The starting design is a 118-residue nanobody that finds no reliable position on its target, the uncharacterized Escherichia coli protein YejG.

Target: MTSLQLSIVHRLPQNYRWSAGFAGSKVEPIPQNGPCGDNSLVALKLLSPDGDNAWSVMYKLSQALSDIEVPCSVLECEGEPCLFVNRQDEFAATCRLKNFGVAIAEPFSNYNPF

Starting design: EVQLVESGGGVVQPGRSLRLSCAASGFSFSDYSMHWVRQAPGKGLEWIGNIFSSGTTRYNPSLKSLVTISRDDSTNTLYLQMNSLRAEDTAIYYCARAGFIFLGGSYWGKGTLVTVSS

Here is the predicted structure of the unmutated complex.
Amino acid sequence: MTSLQLSIVHRLPQNYRWSAGFAGSKVEPIPQNGPCGDNSLVALKLLSPDGDNAWSVMYKLSQALSDIEVPCSVLECEGEPCLFVNRQDEFAATCRLKNFGVAIAEPFSNYNPF
Amino acid sequence: EVQLVESGGGVVQPGRSLRLSCAASGFSFSDYSMHWVRQAPGKGLEWIGNIFSSGTTRYNPSLKSLVTISRDDSTNTLYLQMNSLRAEDTAIYYCARAGFIFLGGSYWGKGTLVTVSS
């Protein structure tokens, strides 16, 4: 029984890519067209009520991903830490974070039958 | 409609090997990365590994020495070979196709139960 139940991340709808020459350290948003490189990045943002701990939590999450060899980076996005993961690794990362008890708030896809 | 159907589970003795299959239909199988995930009783999901459309594989390091993922694009089938099975490998094993982020998710099979028991 672990008390990680308050850790909720939100997948941002914006896709990103590494800025040219700055892979691993700086991202830029991808315009709204079909985002398709396998090199696009998924951004996760913490929905924490206590922003002072947000960096610490995100570094812990990044370590959990590194432990299964999923490359990721914690970078500032509009004053808050975001965890960036290659789109091709999104599934593995999601499973790993859920294994740690982290909830992932997703945009509704809406065709959810009961 | 995307469908994934796992098979090959059952009761096996410790130390034995087992090969699981996942039959895929309803999409262009050769174009997608495919994943294996398991869930032991009372535990969370554990990512096992994936195989890209290129055939390149990645594995959860804790399981890397025990499992091999392969695919046969001509039969639309994904495989998981497991060796030297232990009681802790008892789980429901799922295959999955990762979804696009803007489409809201992944497609999963119903799973196949593997019980490792003497």
């Amino acid at each position: 029984m672990t008390s990680l139940q308050l850790s909720i991340v939100h997948r941002l709808p914006q896709n990103y890519r590494w800025s040219a020459g700055f892979a691993g350290s700086k991202v830029e948003p991808i315009p709204q067209n079909g985002p398709c490189g396998d090199n696009s990045l998924v951004a996760l943002k913490l929905l924490s009520p206590d922003g002072d701990n947000a960096w610490s939590v995100m570094y812990k999450l990044s370590q959990a991903l590194s432990d299964i060899e999923v490359p990721c980076s914690v970078l500032e996005c509009e004053g808050e830490p975001c965890l960036f993961v290659n789109r091709q690794d999104e599934f593995a990362a999601t499973c790993r974070l859920k294994n740690f008890g982290v909830a992932i708030a997703e945009p509704f896809s809406n065709y959810n039958p009961f | 409609e995307v469908q994934l159907v796992e098979s090959g589970g059952g009761v096996v003795q410790p130390g034995r090997s087992l090969r699981l299959s996942c039959a895929a239909s309803g999409f262009s199988f050769s174009d997608y990365s495919m994943h294996w995930v398991r869930q032991a009783p009372g535990k969370g999901l554990e990512w096992i590994g994936n195989i890209f459309s290129s055939g390149t594989t990645r594995y959860n390091p804790s399981l890397k020495s025990l499992v091999t993922i392969s695919r046969d694009d001509s039969t639309n089938t994904l495989y998981l070979q497991m060796n030297s099975l232990r009681a802790e490998d008892t789980a429901i094993y799922y295959c999955a196709r990762a979804g696009f982020i803007f489409l809201g998710g992944s497609y999963w099979g119903k799973g196949t139960l593997v019980t490792v028991s003497s």

All structures and binding outcomes here are predictions, untested by experiment. Numbering runs sequentially along each chain, and residues belong to the binder unless marked as the target's.

## Design 1

Problem: F100Y and I101D change two CDR3 residues with no dependable contacts. Is this design a tighter or looser binder than the start?

Solution: Far tighter, by prediction, and it becomes the baseline. The Y100 backbone hydrogen-bonds to target R87, and D101 rests against target F108. A more polar loop may suit this charged surface, though neither swap is tested alone.

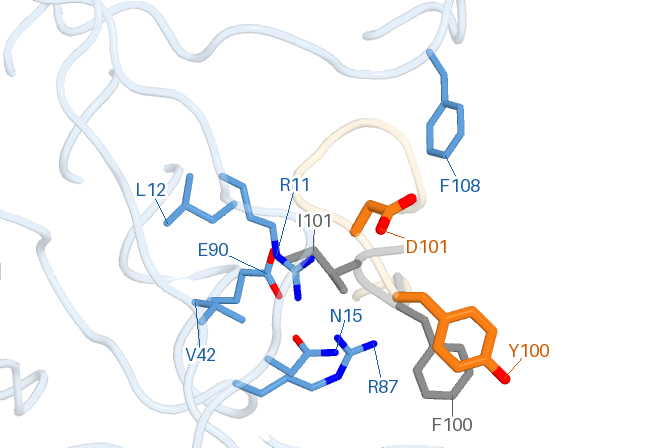
F100Y and I101D, with old side chains gray, new ones orange and target residues, including R87 and F108, blue. Only one of the repeated predictions is pictured each time, with dashes for its possible hydrogen bonds; a bond that most other predictions lack is treated as absent in the text.

## Design 2

Problem: In CDR3, F102 touches target R11, L44, E90 and T94, and its backbone hydrogen-bonds to that glutamate. L103 lies against target F91, T94 and K98. Is F102Y with L103G worth synthesizing for tighter binding?

Solution: No, the prediction is that it probably binds worse. Y102 contacts target P13 and hydrogen-bonds to its backbone, while G103 has no lasting partner. Lost packing against the target helix may be the cost.

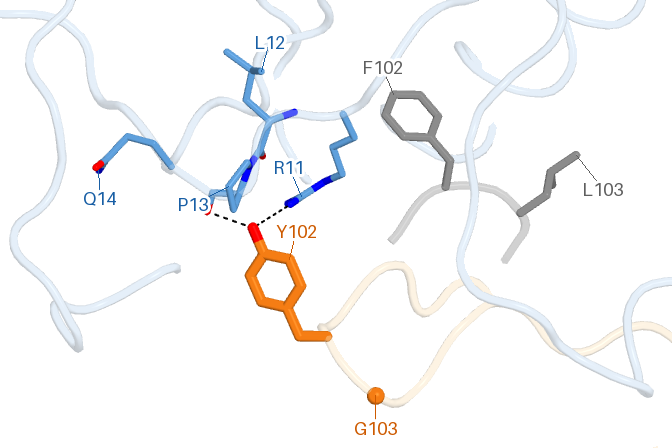
F102Y and L103G beside target R11 and P13, with the old binder overlaid on the new pose.

## Design 3

Problem: T56 in CDR2 has no steady contact, F102 sits by target R11 and E90, and S106 in CDR3 grazes target F91. Does a design with T56S, F102Y and S106D bind less well than the baseline?

Solution: Yes, less well, as modelled. S56 stays free, D106 packs against target F91, and Y102 lies along target R11, L12 and P13. Position 102 again loses its helix contacts, which may outweigh the gains.

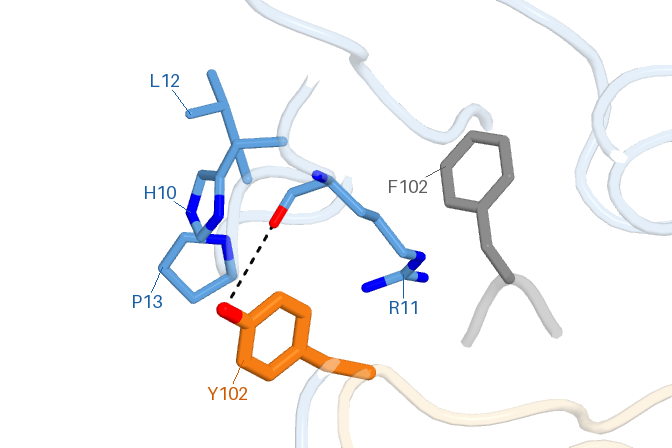
F102Y beside target R11, L12 and P13, with the old binder overlaid.

## Design 4

Problem: D101 touches target F108, and F102 reaches target L44, E90 and T94. Is binding better after D101I and F102Y, or not?

Solution: It is predicted to be worse. I101 only brushes target R87, while Y102 hydrogen-bonds to target R11 and N112. Framework contacts with target C95, P113 and F114 disappear, perhaps costing more than the new bonds return.

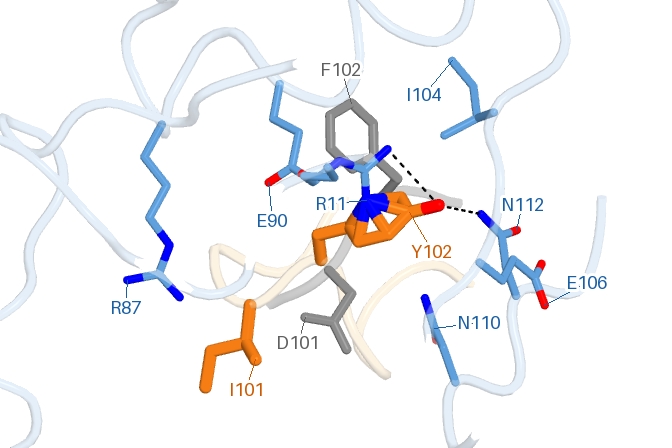
D101I and F102Y among target R11, R87, E90 and N112.

## Design 5

Problem: F29 in CDR1 has no stable target contact, while F102 and L103 lie against the helix around target T94. Should I expect F29I, F102Y and L103G to boost binding?

Solution: Yes, a boost is predicted, and this becomes the baseline. Y102 packs against target R11, and G103 skims target R11, E106 and N112. Only F29I separates this from design 2, so it makes the difference in this background. I29 has no steady partner either, so its contacts do not explain why.

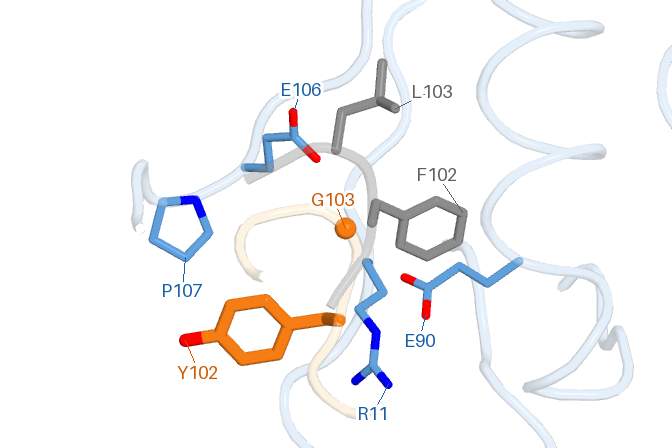
F102Y and L103G near target R11 and E106, with the old binder overlaid.

## Design 6

Problem: D101 now lightly touches target R11, R87 and E90, and Y102 leans on target R11. Does binding get worse or better with D101I and Y102F?

Solution: Worse, according to the prediction. I101 contacts target R11, N15, V42 and R87, and F102 meets target C36. The binder shifts and Y100 loses its backbone bond to target R87, suggesting that the new packing comes with a poorer overall fit.

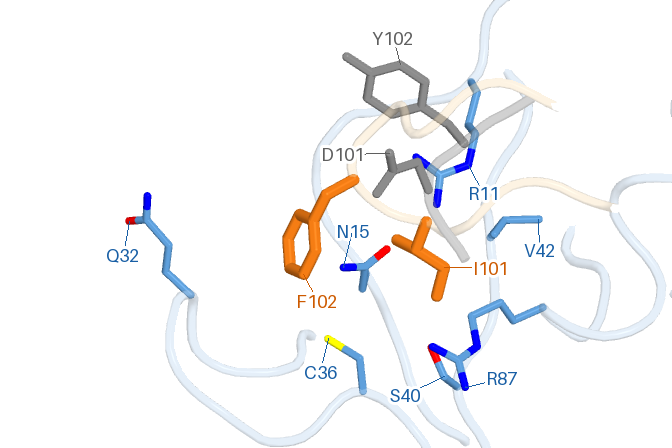
D101I and Y102F near target R11, C36 and R87, with the old binder overlaid.

## Design 7

Problem: Y102 rests on target R11, which G103 only grazes. With Y102E and G103K, is the design tighter or looser than the baseline?

Solution: Neither; predicted affinity is about the same, and the baseline stays. Neither new residue holds a target contact. A salt bridge from D101 to target R87 and a backbone bond from G104 to target N110 may offset the losses.

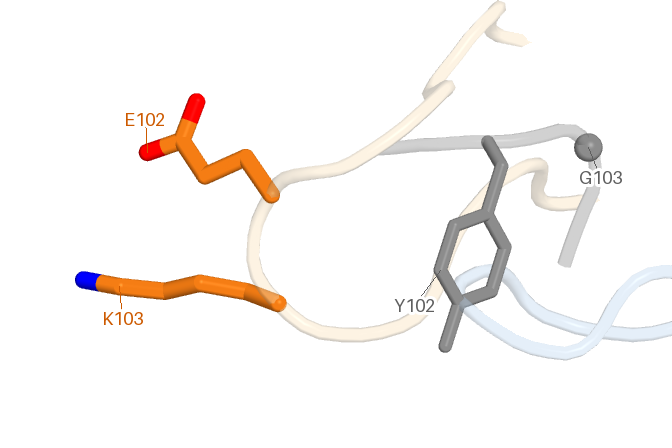
Y102E and G103K with the old binder overlaid and no target residue close enough to draw.

## Design 8

Problem: R58 in CDR2 forms a salt bridge with target D89. In CDR3, G104 brushes target E106 and S109, and Y107 has no regular partner. Is a design with R58L, G104S and Y107L worth making for tighter binding?

Solution: No, predicted binding is far worse, with no dependable placement on the target. Leucine cannot keep the salt bridge, a plausible cause, although the other swaps may contribute.

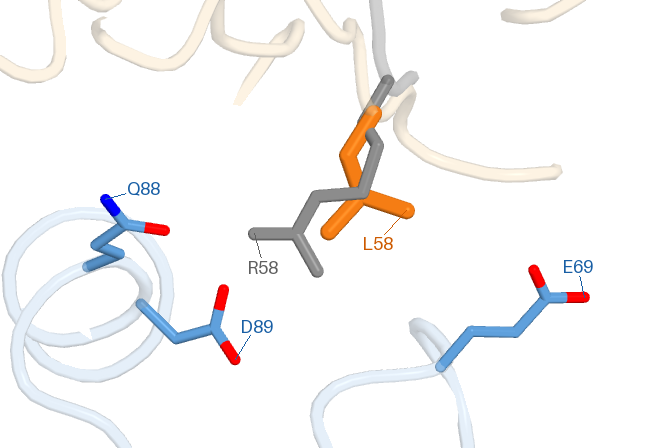
R58L beside target E69, Q88 and D89.

## Design 9

Problem: H35 in CDR1 sits against target F91, and Y102 against target R11. Do H35N and Y102K make the design bind less well?

Solution: Yes, far less well, as computed. N35 still touches target F91, but K102 hydrogen-bonds to the backbone of target P31 and G34. The binder moves, breaking contacts from V37 to target F91 and from P61 to target I68. That rearranged framework face may explain the decline.

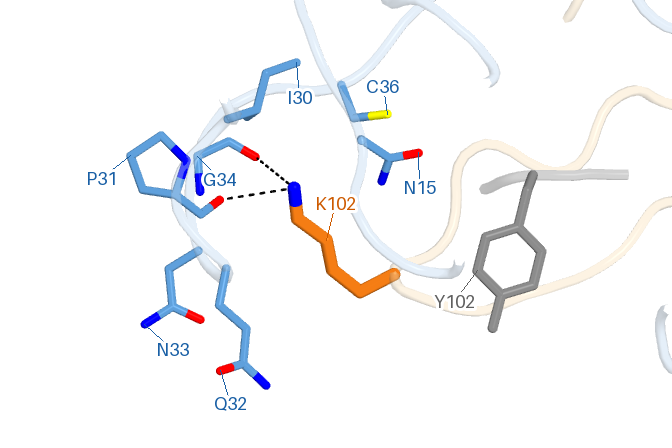
Y102K near target P31, Q32 and G34, with the old binder overlaid.

## Design 10

Problem: H35 contacts target F91, while Y100 touches target D38 and R87, with a backbone bond to the latter. Is binding better after H35V and Y100K, or not?

Solution: It is predicted to be far worse, and no convincing pose remains. Lysine may be repelled by target R87, and valine may fit target F91 poorly; the two effects cannot be separated.

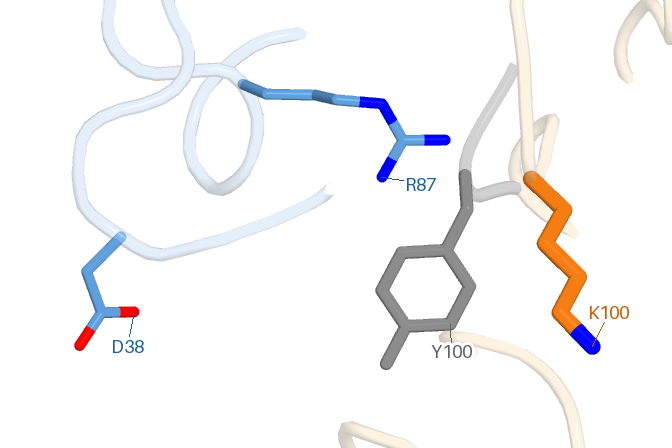
Y100K beside target D38 and R87.

## Design 11

Problem: Y102 contacts target R11, G105 skims target S109, and Y107 holds nothing steadily. Should I expect a boost from the CDR3 swaps Y102I, G105L and Y107S?

Solution: No, expect a large decline. I102 meets target N15 and C36, L105 meets target Y111, and S107 stays free. Framework W108 loses target P113 and F114, possibly because added bulk at 105 reshapes the loop.

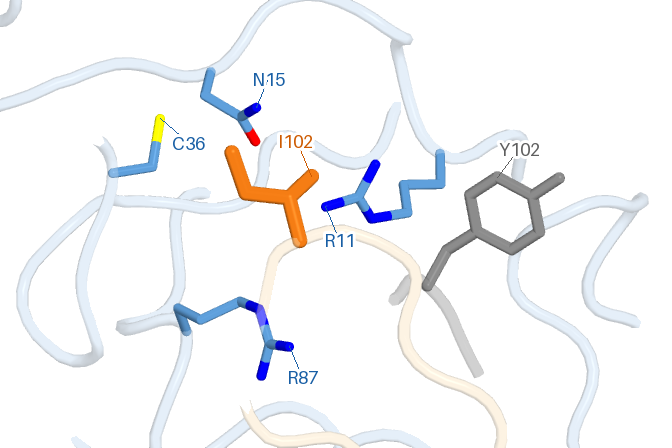
Y102I near target N15 and C36, with the old binder overlaid.

## Design 12

Problem: Y100 touches target D38 and R87, and Y102 touches target R11. Does binding get worse or better when Y100F and Y102F remove both hydroxyls?

Solution: Most likely neither, by prediction, so the baseline stays. F100 keeps the backbone bond to target R87, and F102 nestles among target R11, V42, L44, E90, A93 and T94. The hydroxyls appear dispensable as a pair, and the extra packing brings no clear gain.

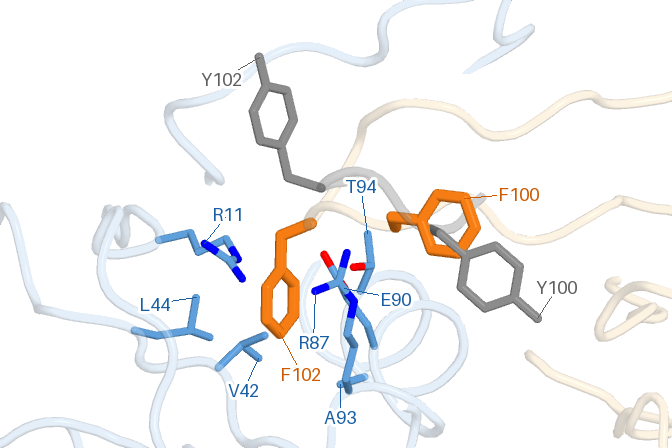
Y100F and Y102F among target R11, L44, R87 and E90, with the old binder overlaid.

## Design 13

Problem: In CDR3, G99 just reaches target R87, and D101 grazes target R11, R87 and E90. Do G99W and D101Q give a tighter or looser binder?

Solution: Looser, as modelled. W99 packs against target R11, E90 and F108, and Q101 replaces Y100 in the backbone bond to target R87. Y102 loses target R11, suggesting that the large tryptophan displaces its neighbours.

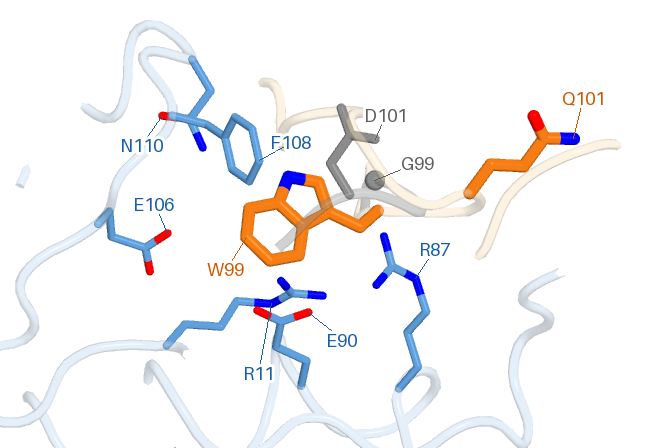
G99W and D101Q among target R11, R87, E90 and F108.

## Design 14

Problem: D101 makes only glancing contacts, and S106 now rests on target F91. Is D101G with S106D worth synthesizing for tighter binding?

Solution: Likely yes, though the predicted gain is slight, and both swaps are kept. G101 brushes target R11 and E90, D106 stays on target F91, and W108 gains target C95. That added packing may help, but neither swap can be credited alone.

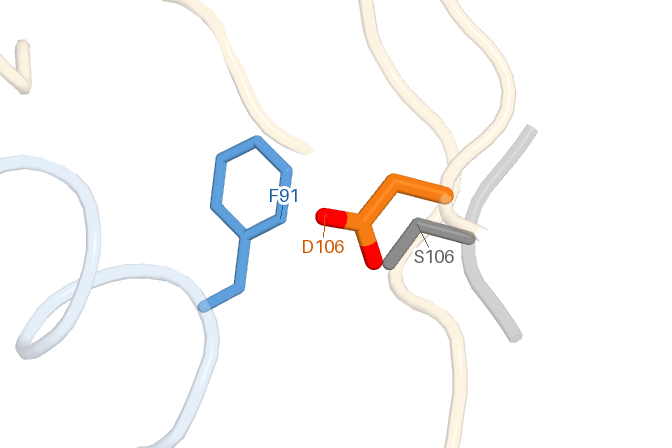
S106D beside target F91.

## What the target wants

Design 14 is the best overall, carrying F29I, F100Y, I101G, F102Y, L103G and S106D. Its predicted binding is far better than the start's, with moderate confidence in the interface.

Final design: EVQLVESGGGVVQPGRSLRLSCAASGFSISDYSMHWVRQAPGKGLEWIGNIFSSGTTRYNPSLKSLVTISRDDSTNTLYLQMNSLRAEDTAIYYCARAGYGYGGGDYWGKGTLVTVSS

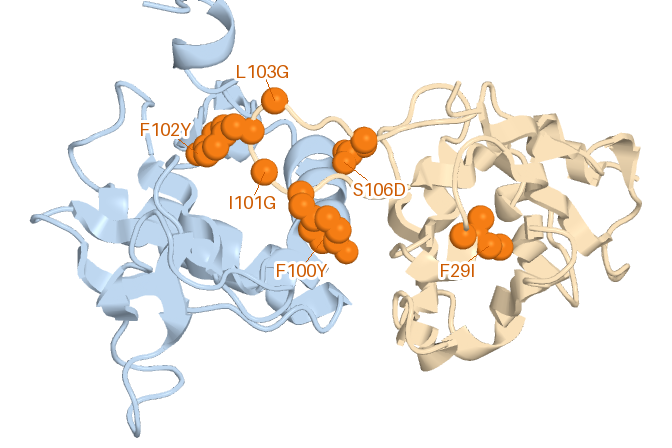
The whole final complex, with the target pale blue, the binder pale orange and side chains that differ from the start as orange spheres.

The predictions favor a largely nonpolar cradle for target F91, formed by H35, V37, W47, A96, A98, D106 and W108. Around it, W47 and P61 cover target I68, F52 meets target Q88, the L45 backbone bonds to target N99, and a positive R58 pairs with target D89.

In CDR3, they favor an aromatic ring at 100 against target R87, aspartate or glycine at 101, and glycine at 99 and 105. Y102 lies on target R11 and P13, but 102 and 103 tolerate other side chains in some combinations. Isoleucine is preferred at 29, apparently for an indirect reason.

The predictions argue against replacing H35 or R58, placing lysine at 100 or isoleucine at 101, and adding bulk at 99 or 105. Each warning comes from combined swaps, so the blame on any one position is an inference.